Side-chain substitutions in a minibinder against a bacterial DUF5615 domain-containing protein

The site on this bacterial DUF5615 domain-containing protein poses a mixed chemical problem: acidic and basic side chains, exposed backbone and nonpolar patches lie close together, and one 68-residue helical binder must accommodate them all. All structures and binding effects described here are computed and would need confirmation by experiment.

Target sequence: MSAARLYVDEDVHSAVAAQLRRRGYDVTSAGESGNLGASDGAQLEFAAFQGRAILTFNVGDFCRLHTEYIRTGREHCGVIVSDQVPIGEVVKRCVRLLSTLTADELRGDTQFLGSWR

Starting binder: MAPLTRAERRRRRREALRELEEAVERSRTREEFLERMLEILAKYEDAFDPREVKELKKIFPEEWKARQ

Predicted complex (target, then binder):
Amino acid sequence: MSAARLYVDEDVHSAVAAQLRRRGYDVTSAGESGNLGASDGAQLEFAAFQGRAILTFNVGDFCRLHTEYIRTGREHCGVIVSDQVPIGEVVKRCVRLLSTLTADELRGDTQFLGSWR
Amino acid sequence: MAPLTRAERRRRRREALRELEEAVERSRTREEFLERMLEILAKYEDAFDPREVKELKKIFPEEWKARQ
């Protein structure tokens, strides 16, 4: 079972990606991928093409994109949504999630970080 | 009450979304759709985060309206 790889959305502070990398996780960001300013749909497509789950604070838009993917028979590699909490808490919850779920368990599904407190 | 396994949660979440799409497709009035949506979300409540349920309650009525 493969460990999940992560793509951090434009709206998430870059320190989240850096701190997760320090803990050994495979994480890239929208800035590092040249995707600043891209639509939410384009970022999800890019993350899915790279085999990465996306981490975002835009709960509404990505819930809508997920339902669109299900309706049209498409699959992403996971959507992880969070409300805006301090960076340390985001990192802590991501570590709990990533140490618990495999890439296959994230594929095609949505996780809310508030469940990983 | 036993919590859902990860596989059970995943399956129930996909099933709920499929049932919601069917409700969008088949409901003839707004009242019929809202009643079905609330029944579906209650049926699958333990598979979703409450914040997620809140978003679904916004998304699917918009989709039903758009198909009228």

Initially, arginines on binder helix 1 meet the target's E105 to T110 segment, while helix 3 lies against target G60, C63, R64 and F112. Each step modifies the parent sequence, meaning the best design so far. Substitutions always refer to the binder.

1. R9->K + E52->V + E55->L alters an arginine bonded to target D109 and the T110 backbone, a glutamate grazing C63 and T110, and another resting on G60 and C63. Once these substitutions are introduced, the predicted interaction weakens sharply. No reliable binding pose emerges, and the three effects cannot be separated.

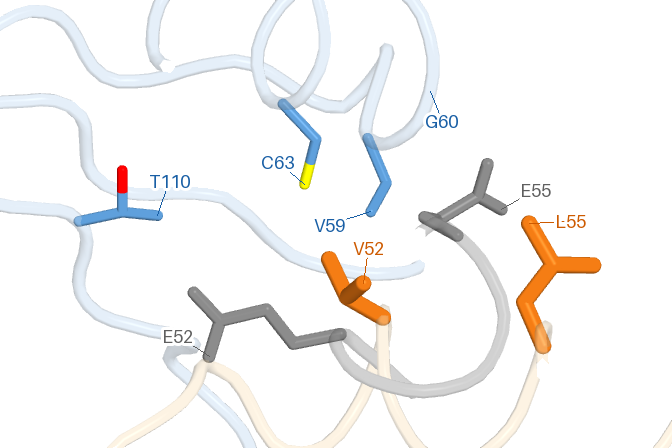
E55->L and E52->V, overlaid on the parent's pose near target V59, G60, C63 and T110, with old side chains gray, new ones orange and target residues blue. In every panel, a dashed line is a polar contact in that particular model; the text goes by what most predictions agree on, which may be fewer bonds.

2. R10->K + R18->L + E55->K replaces an arginine bonded to the target's E105 and R107 backbone, an arginine without steady contacts, and the glutamate on G60 and C63. Predicted binding goes up, and this variant becomes the parent sequence. In a shifted pose, K10 adds a backbone hydrogen bond to target D104, L18 packs against R71, and K55 pairs with D83 while touching V59 and F112. Binder R9 loses its salt bridge. Better charge matching may contribute, although no substitution is tested alone.

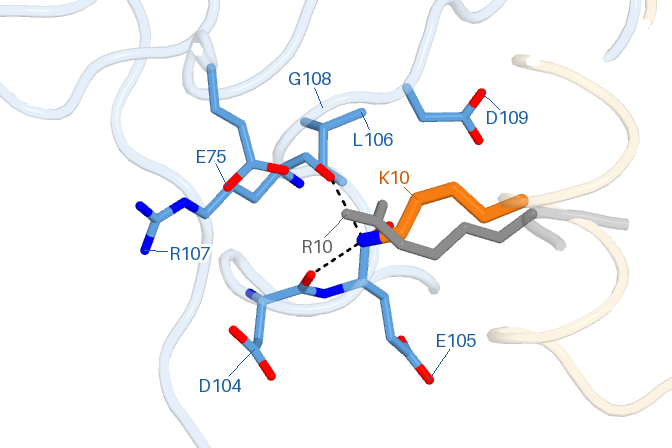
R10->K beside target D104, E105, R107 and D109.

3. K10->E + R13->Q + K55->L changes the lysine on the target's D104, E105 and R107 backbone, the arginine bonded to D109 and T110, and the lysine paired with D83. The variant is expected to fall far short of the parent sequence in binding. It has no dependable pose, plausibly because three positive charges facing acidic groups and backbone oxygens disappear together.

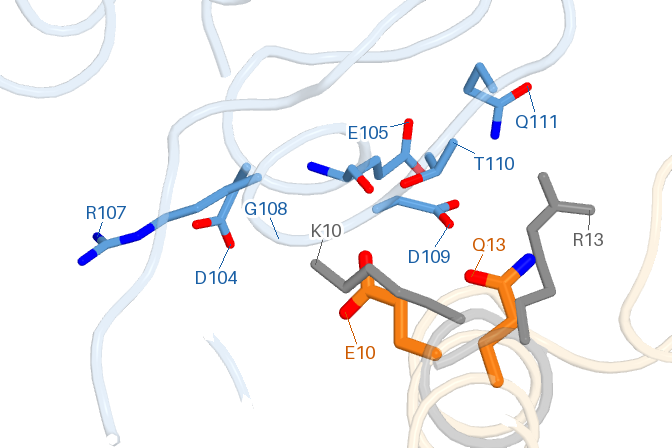
K10->E and R13->Q, overlaid on the parent's pose near target D104, E105, D109 and T110.

4. R13->W alone replaces the arginine that engages target D109 and the T110 backbone. With this substitution, the modelled interaction becomes much weaker, and the binder cannot be placed with confidence. Tryptophan is bulky and uncharged, so the result suggests that the salt bridge, arginine's slender reach, or both are needed here.

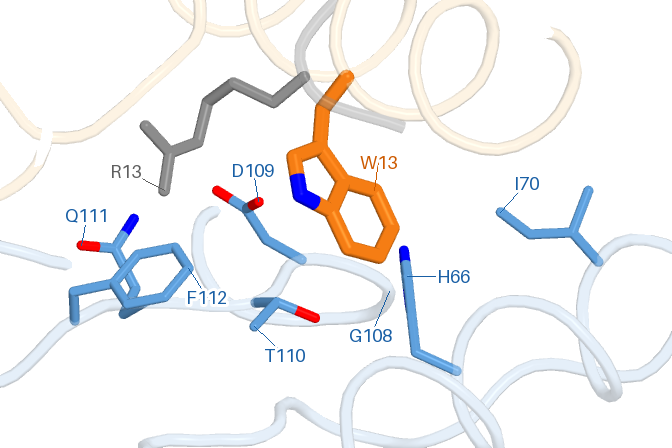
R13->W, overlaid on the parent's pose near target H66, I70, D109 and T110.

5. R6->K + K10->E + E63->F affects an arginine contacting target T100, L101 and E105, the backbone-binding lysine, and a glutamate against G60. Computed binding drops steeply, leaving no trustworthy pose. K10->E, shared with step 3, is a likely cause because a carboxylate cannot donate hydrogen bonds to backbone oxygens, but it is never isolated.

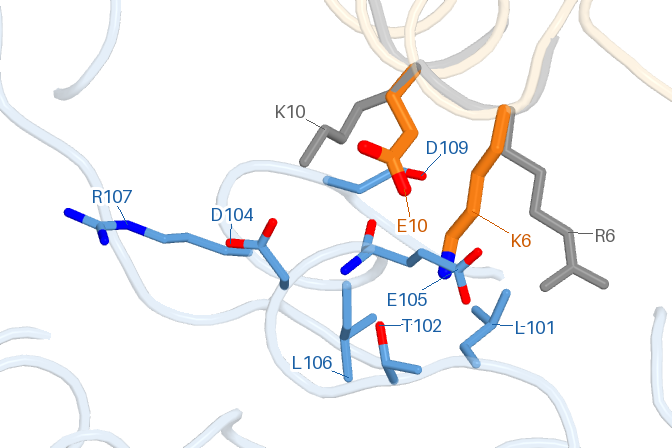
K10->E and R6->K, overlaid on the parent's pose near target L101, D104, E105 and R107.

6. R51->Y replaces an arginine that now lies against the like-charged target R117. Given this substitution, the variant is expected to surpass the parent sequence in binding, and it is carried forward. Y51 hydrogen-bonds to target D83 and packs against F112 and G114. The gain probably combines relief of repulsion with an aromatic fit.

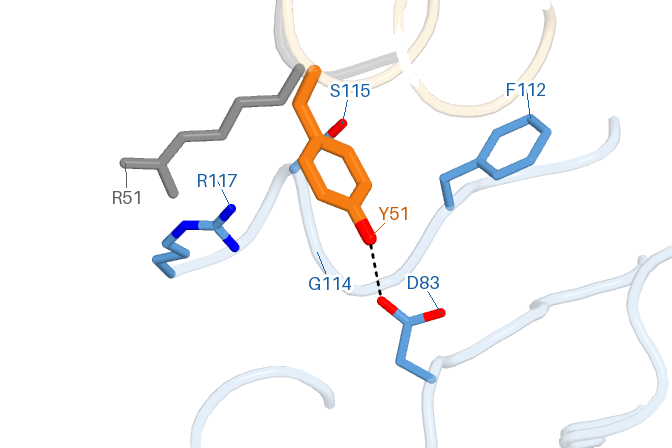
R51->Y among target D83, F112, G114 and R117.

7. R6->H + E21->G + Y51->E + E52->D changes residues that contact, respectively, target T100, L101 and E105; T67; D83, F112 and G114; and F112. Once they are introduced, the predicted interaction weakens greatly. H6 stays against L101 and E105 without the salt bridge, G21 only brushes the target, and D52 adds a hydrogen bond to S115. E51 holds no steady contact, and binder K55 and I59 leave F112. Losing the tyrosine probably contributes, given step 6.

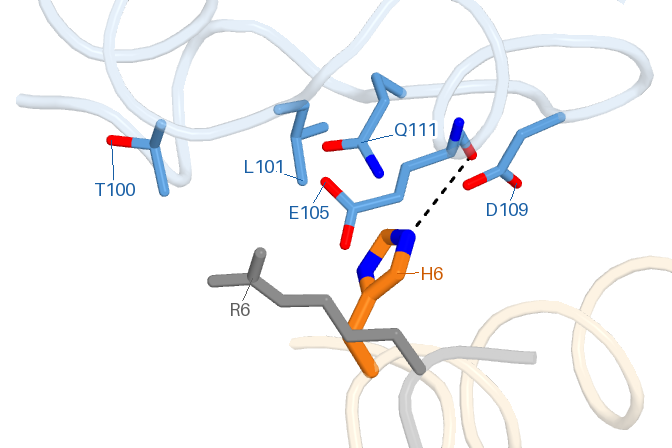
R6->H beside target T100, L101 and E105.

8. F60->R replaces a phenylalanine that only grazes target C63. Predicted binding goes down. R60 finds no lasting partner, and despite added helix 1 contacts, binder I59 leaves target F112 and binder E25 loses a salt bridge to R71. The effect seems indirect, perhaps through the binder's own packing.

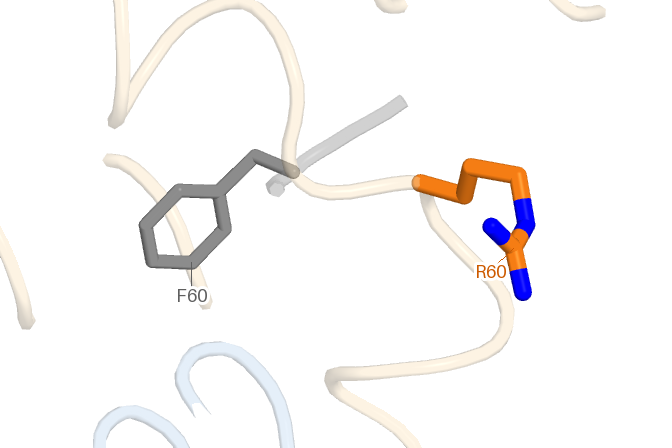
F60->R, with the parent binder overlaid on the new pose and no target residue close enough to draw.

9. L17->F + E21->N + E52->D + E63->F alters residues lying against target H66, T67 and F112, plus a glutamate skimming G60 and R64. The variant is expected to bind better than the parent sequence, and replaces it. F17 spans target C63 and H66, and F63 covers G60, C63 and R64, while N21 and D52 keep their predecessors' partners. The two rings plausibly cover the target helix more fully, outweighing a few lost polar contacts, though credit belongs to the set.

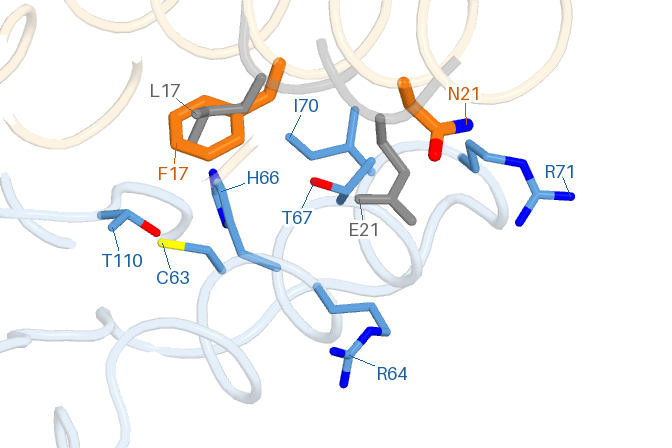
L17->F and E21->N facing target C63, H66, T67 and R71.

10. F48->W enlarges a loop residue with no steady target contact. With this substitution, the modelled interaction weakens. W48 does reach target F112, so the contacts do not explain the decline.

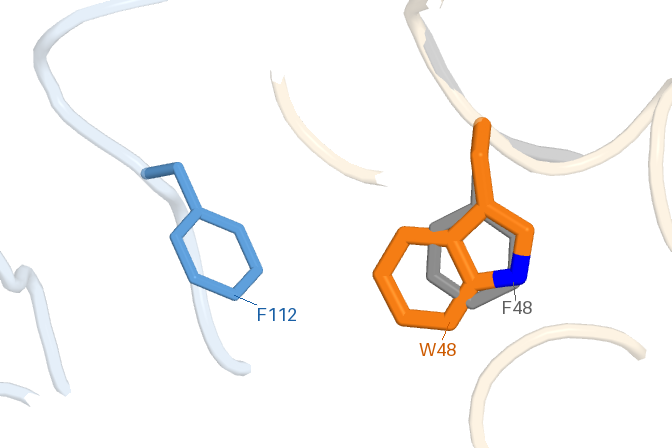
F48->W near target F112.

11. I59->V shortens a side chain packed against target V59, C63 and F112. Computed binding stays about level, and the parent sequence is retained. The valine keeps only the C63 contact, suggesting that this position tolerates a slightly smaller branched residue.

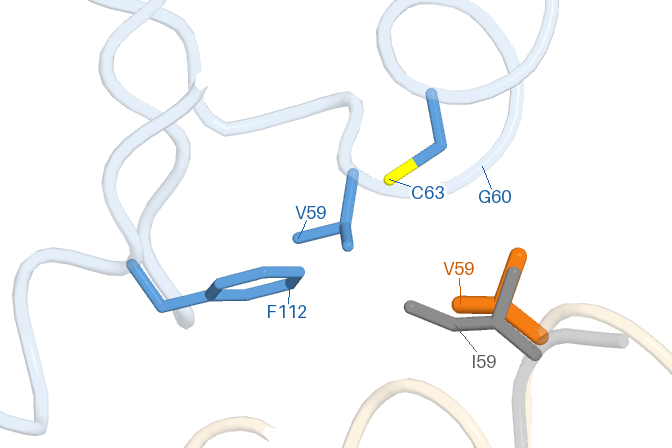
I59->V beside target V59, C63 and F112.

12. N21->G + F48->W + D49->T changes an asparagine on target T67, the noncontacting phenylalanine, and an aspartate against S115. The variant is expected to roughly equal the parent sequence in binding, and is not carried forward. T49 and binder D52 gain hydrogen bonds to S115, while G21 and W48 make only glancing contacts. Binder R14, F17 and L18 each lose a contact, so gains and losses may cancel.

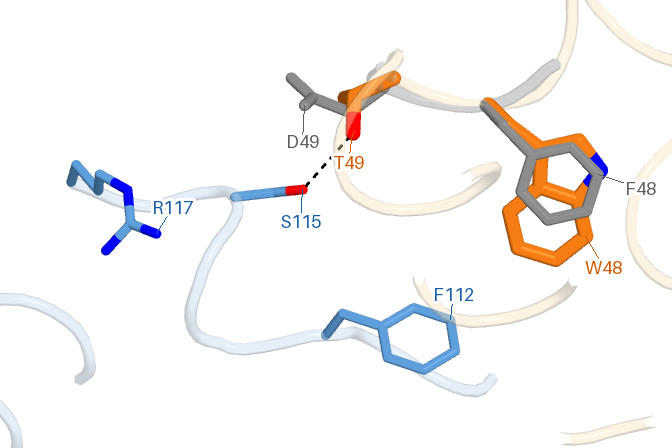
D49->T and F48->W near target F112, S115 and R117.

13. F17->N replaces the ring resting on target C63 and H66. Once asparagine is introduced, the predicted interaction weakens drastically and no reliable pose remains. Since both leucine and phenylalanine support a pose, this position appears to require nonpolar bulk.

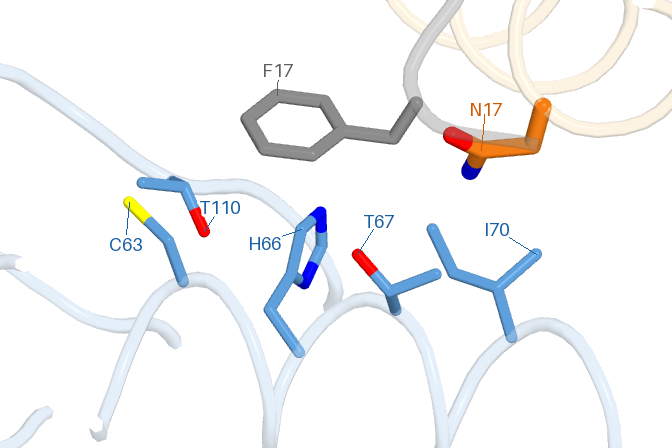
F17->N, overlaid on the parent's pose near target C63, H66 and T110.

14. L56->E puts a charge in place of a leucine packed against target F112. Predicted binding falls steeply. E56 still touches F112, but binder Y51 slips off F112 and S115 toward R117, and K10 loses its bond to the D104 backbone. Burying a carboxylate against an aromatic ring, with target D83 nearby, is probably costly.

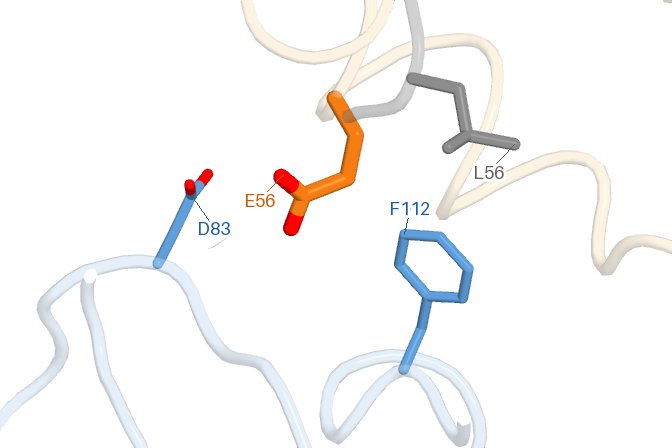
L56->E near target D83 and F112, with the parent binder overlaid on the new pose.

15. R13->Y + F17->H + I59->W changes the partner of target D109, the ring on C63 and H66, and the isoleucine on V59, C63 and F112. The variant is expected to bind far less well than the parent sequence. It yields no credible pose, consistent with the sensitivity of positions 13 and 17, while the effect of W59 remains unknown.

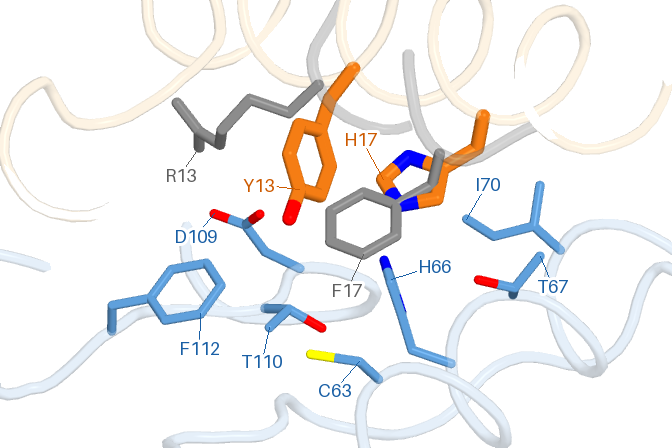
F17->H and R13->Y, overlaid on the parent's pose near target C63, H66, D109 and T110.

16. R6->P + D49->T + P61->T replaces an arginine that touches target L101 and pairs with E105, the aspartate against S115, and a proline without steady contacts. The modelled interaction strengthens, and all three substitutions are kept. P6 rests on E105, T49 and binder D52 hydrogen-bond to S115, and binder R13 regains the T110 backbone bond it lost in step 9. T61 stays clear of the target. Proline near the start of helix 1 and its removal from helix 3 may suit the fold, but individual contributions are unresolved.

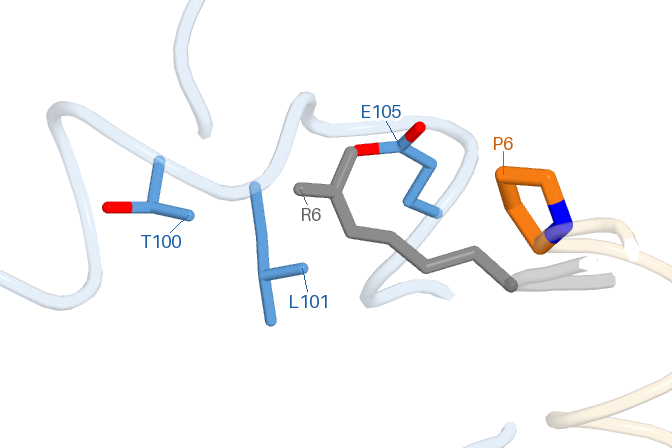
R6->P beside target T100, L101 and E105.

The step 16 variant is the best overall, with a confidently modelled interface and far better predicted binding than the starting design.

Final binder: MAPLTPAERKRRRREAFLELNEAVERSRTREEFLERMLEILAKYEDAFTPYDVKKLKKIFTEFWKARQ

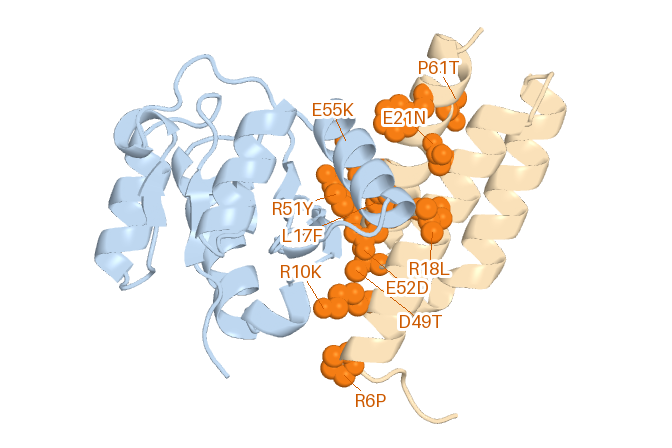
The final complex, with the target pale blue, the binder pale orange and side chains that differ from the start as orange spheres.

For this target, the predictions favor positively charged hydrogen-bond donors along the acidic segment: binder R13 for target D109 and the T110 backbone, K10 for the D104 and R107 backbone, and R14 for the G108 backbone. The target helix bearing C63, H66 and I70 suits nonpolar cover from binder F17, L18 and F63. Around target F112, the favored arrangement is tyrosine at binder position 51, leucine at 56 and isoleucine or valine at 59, with K55 pairing with target D83, and T49 and D52 bonding to S115. Support is most direct at positions 13, 17, 51, 56 and 59, which are varied singly.

The predictions argue against replacing R13, a small polar residue at 17, an acid at 56, arginine at 51 or 60, tryptophan at 48 and, less certainly, an acid at 10 or 51. A salt bridge from position 6 appears dispensable.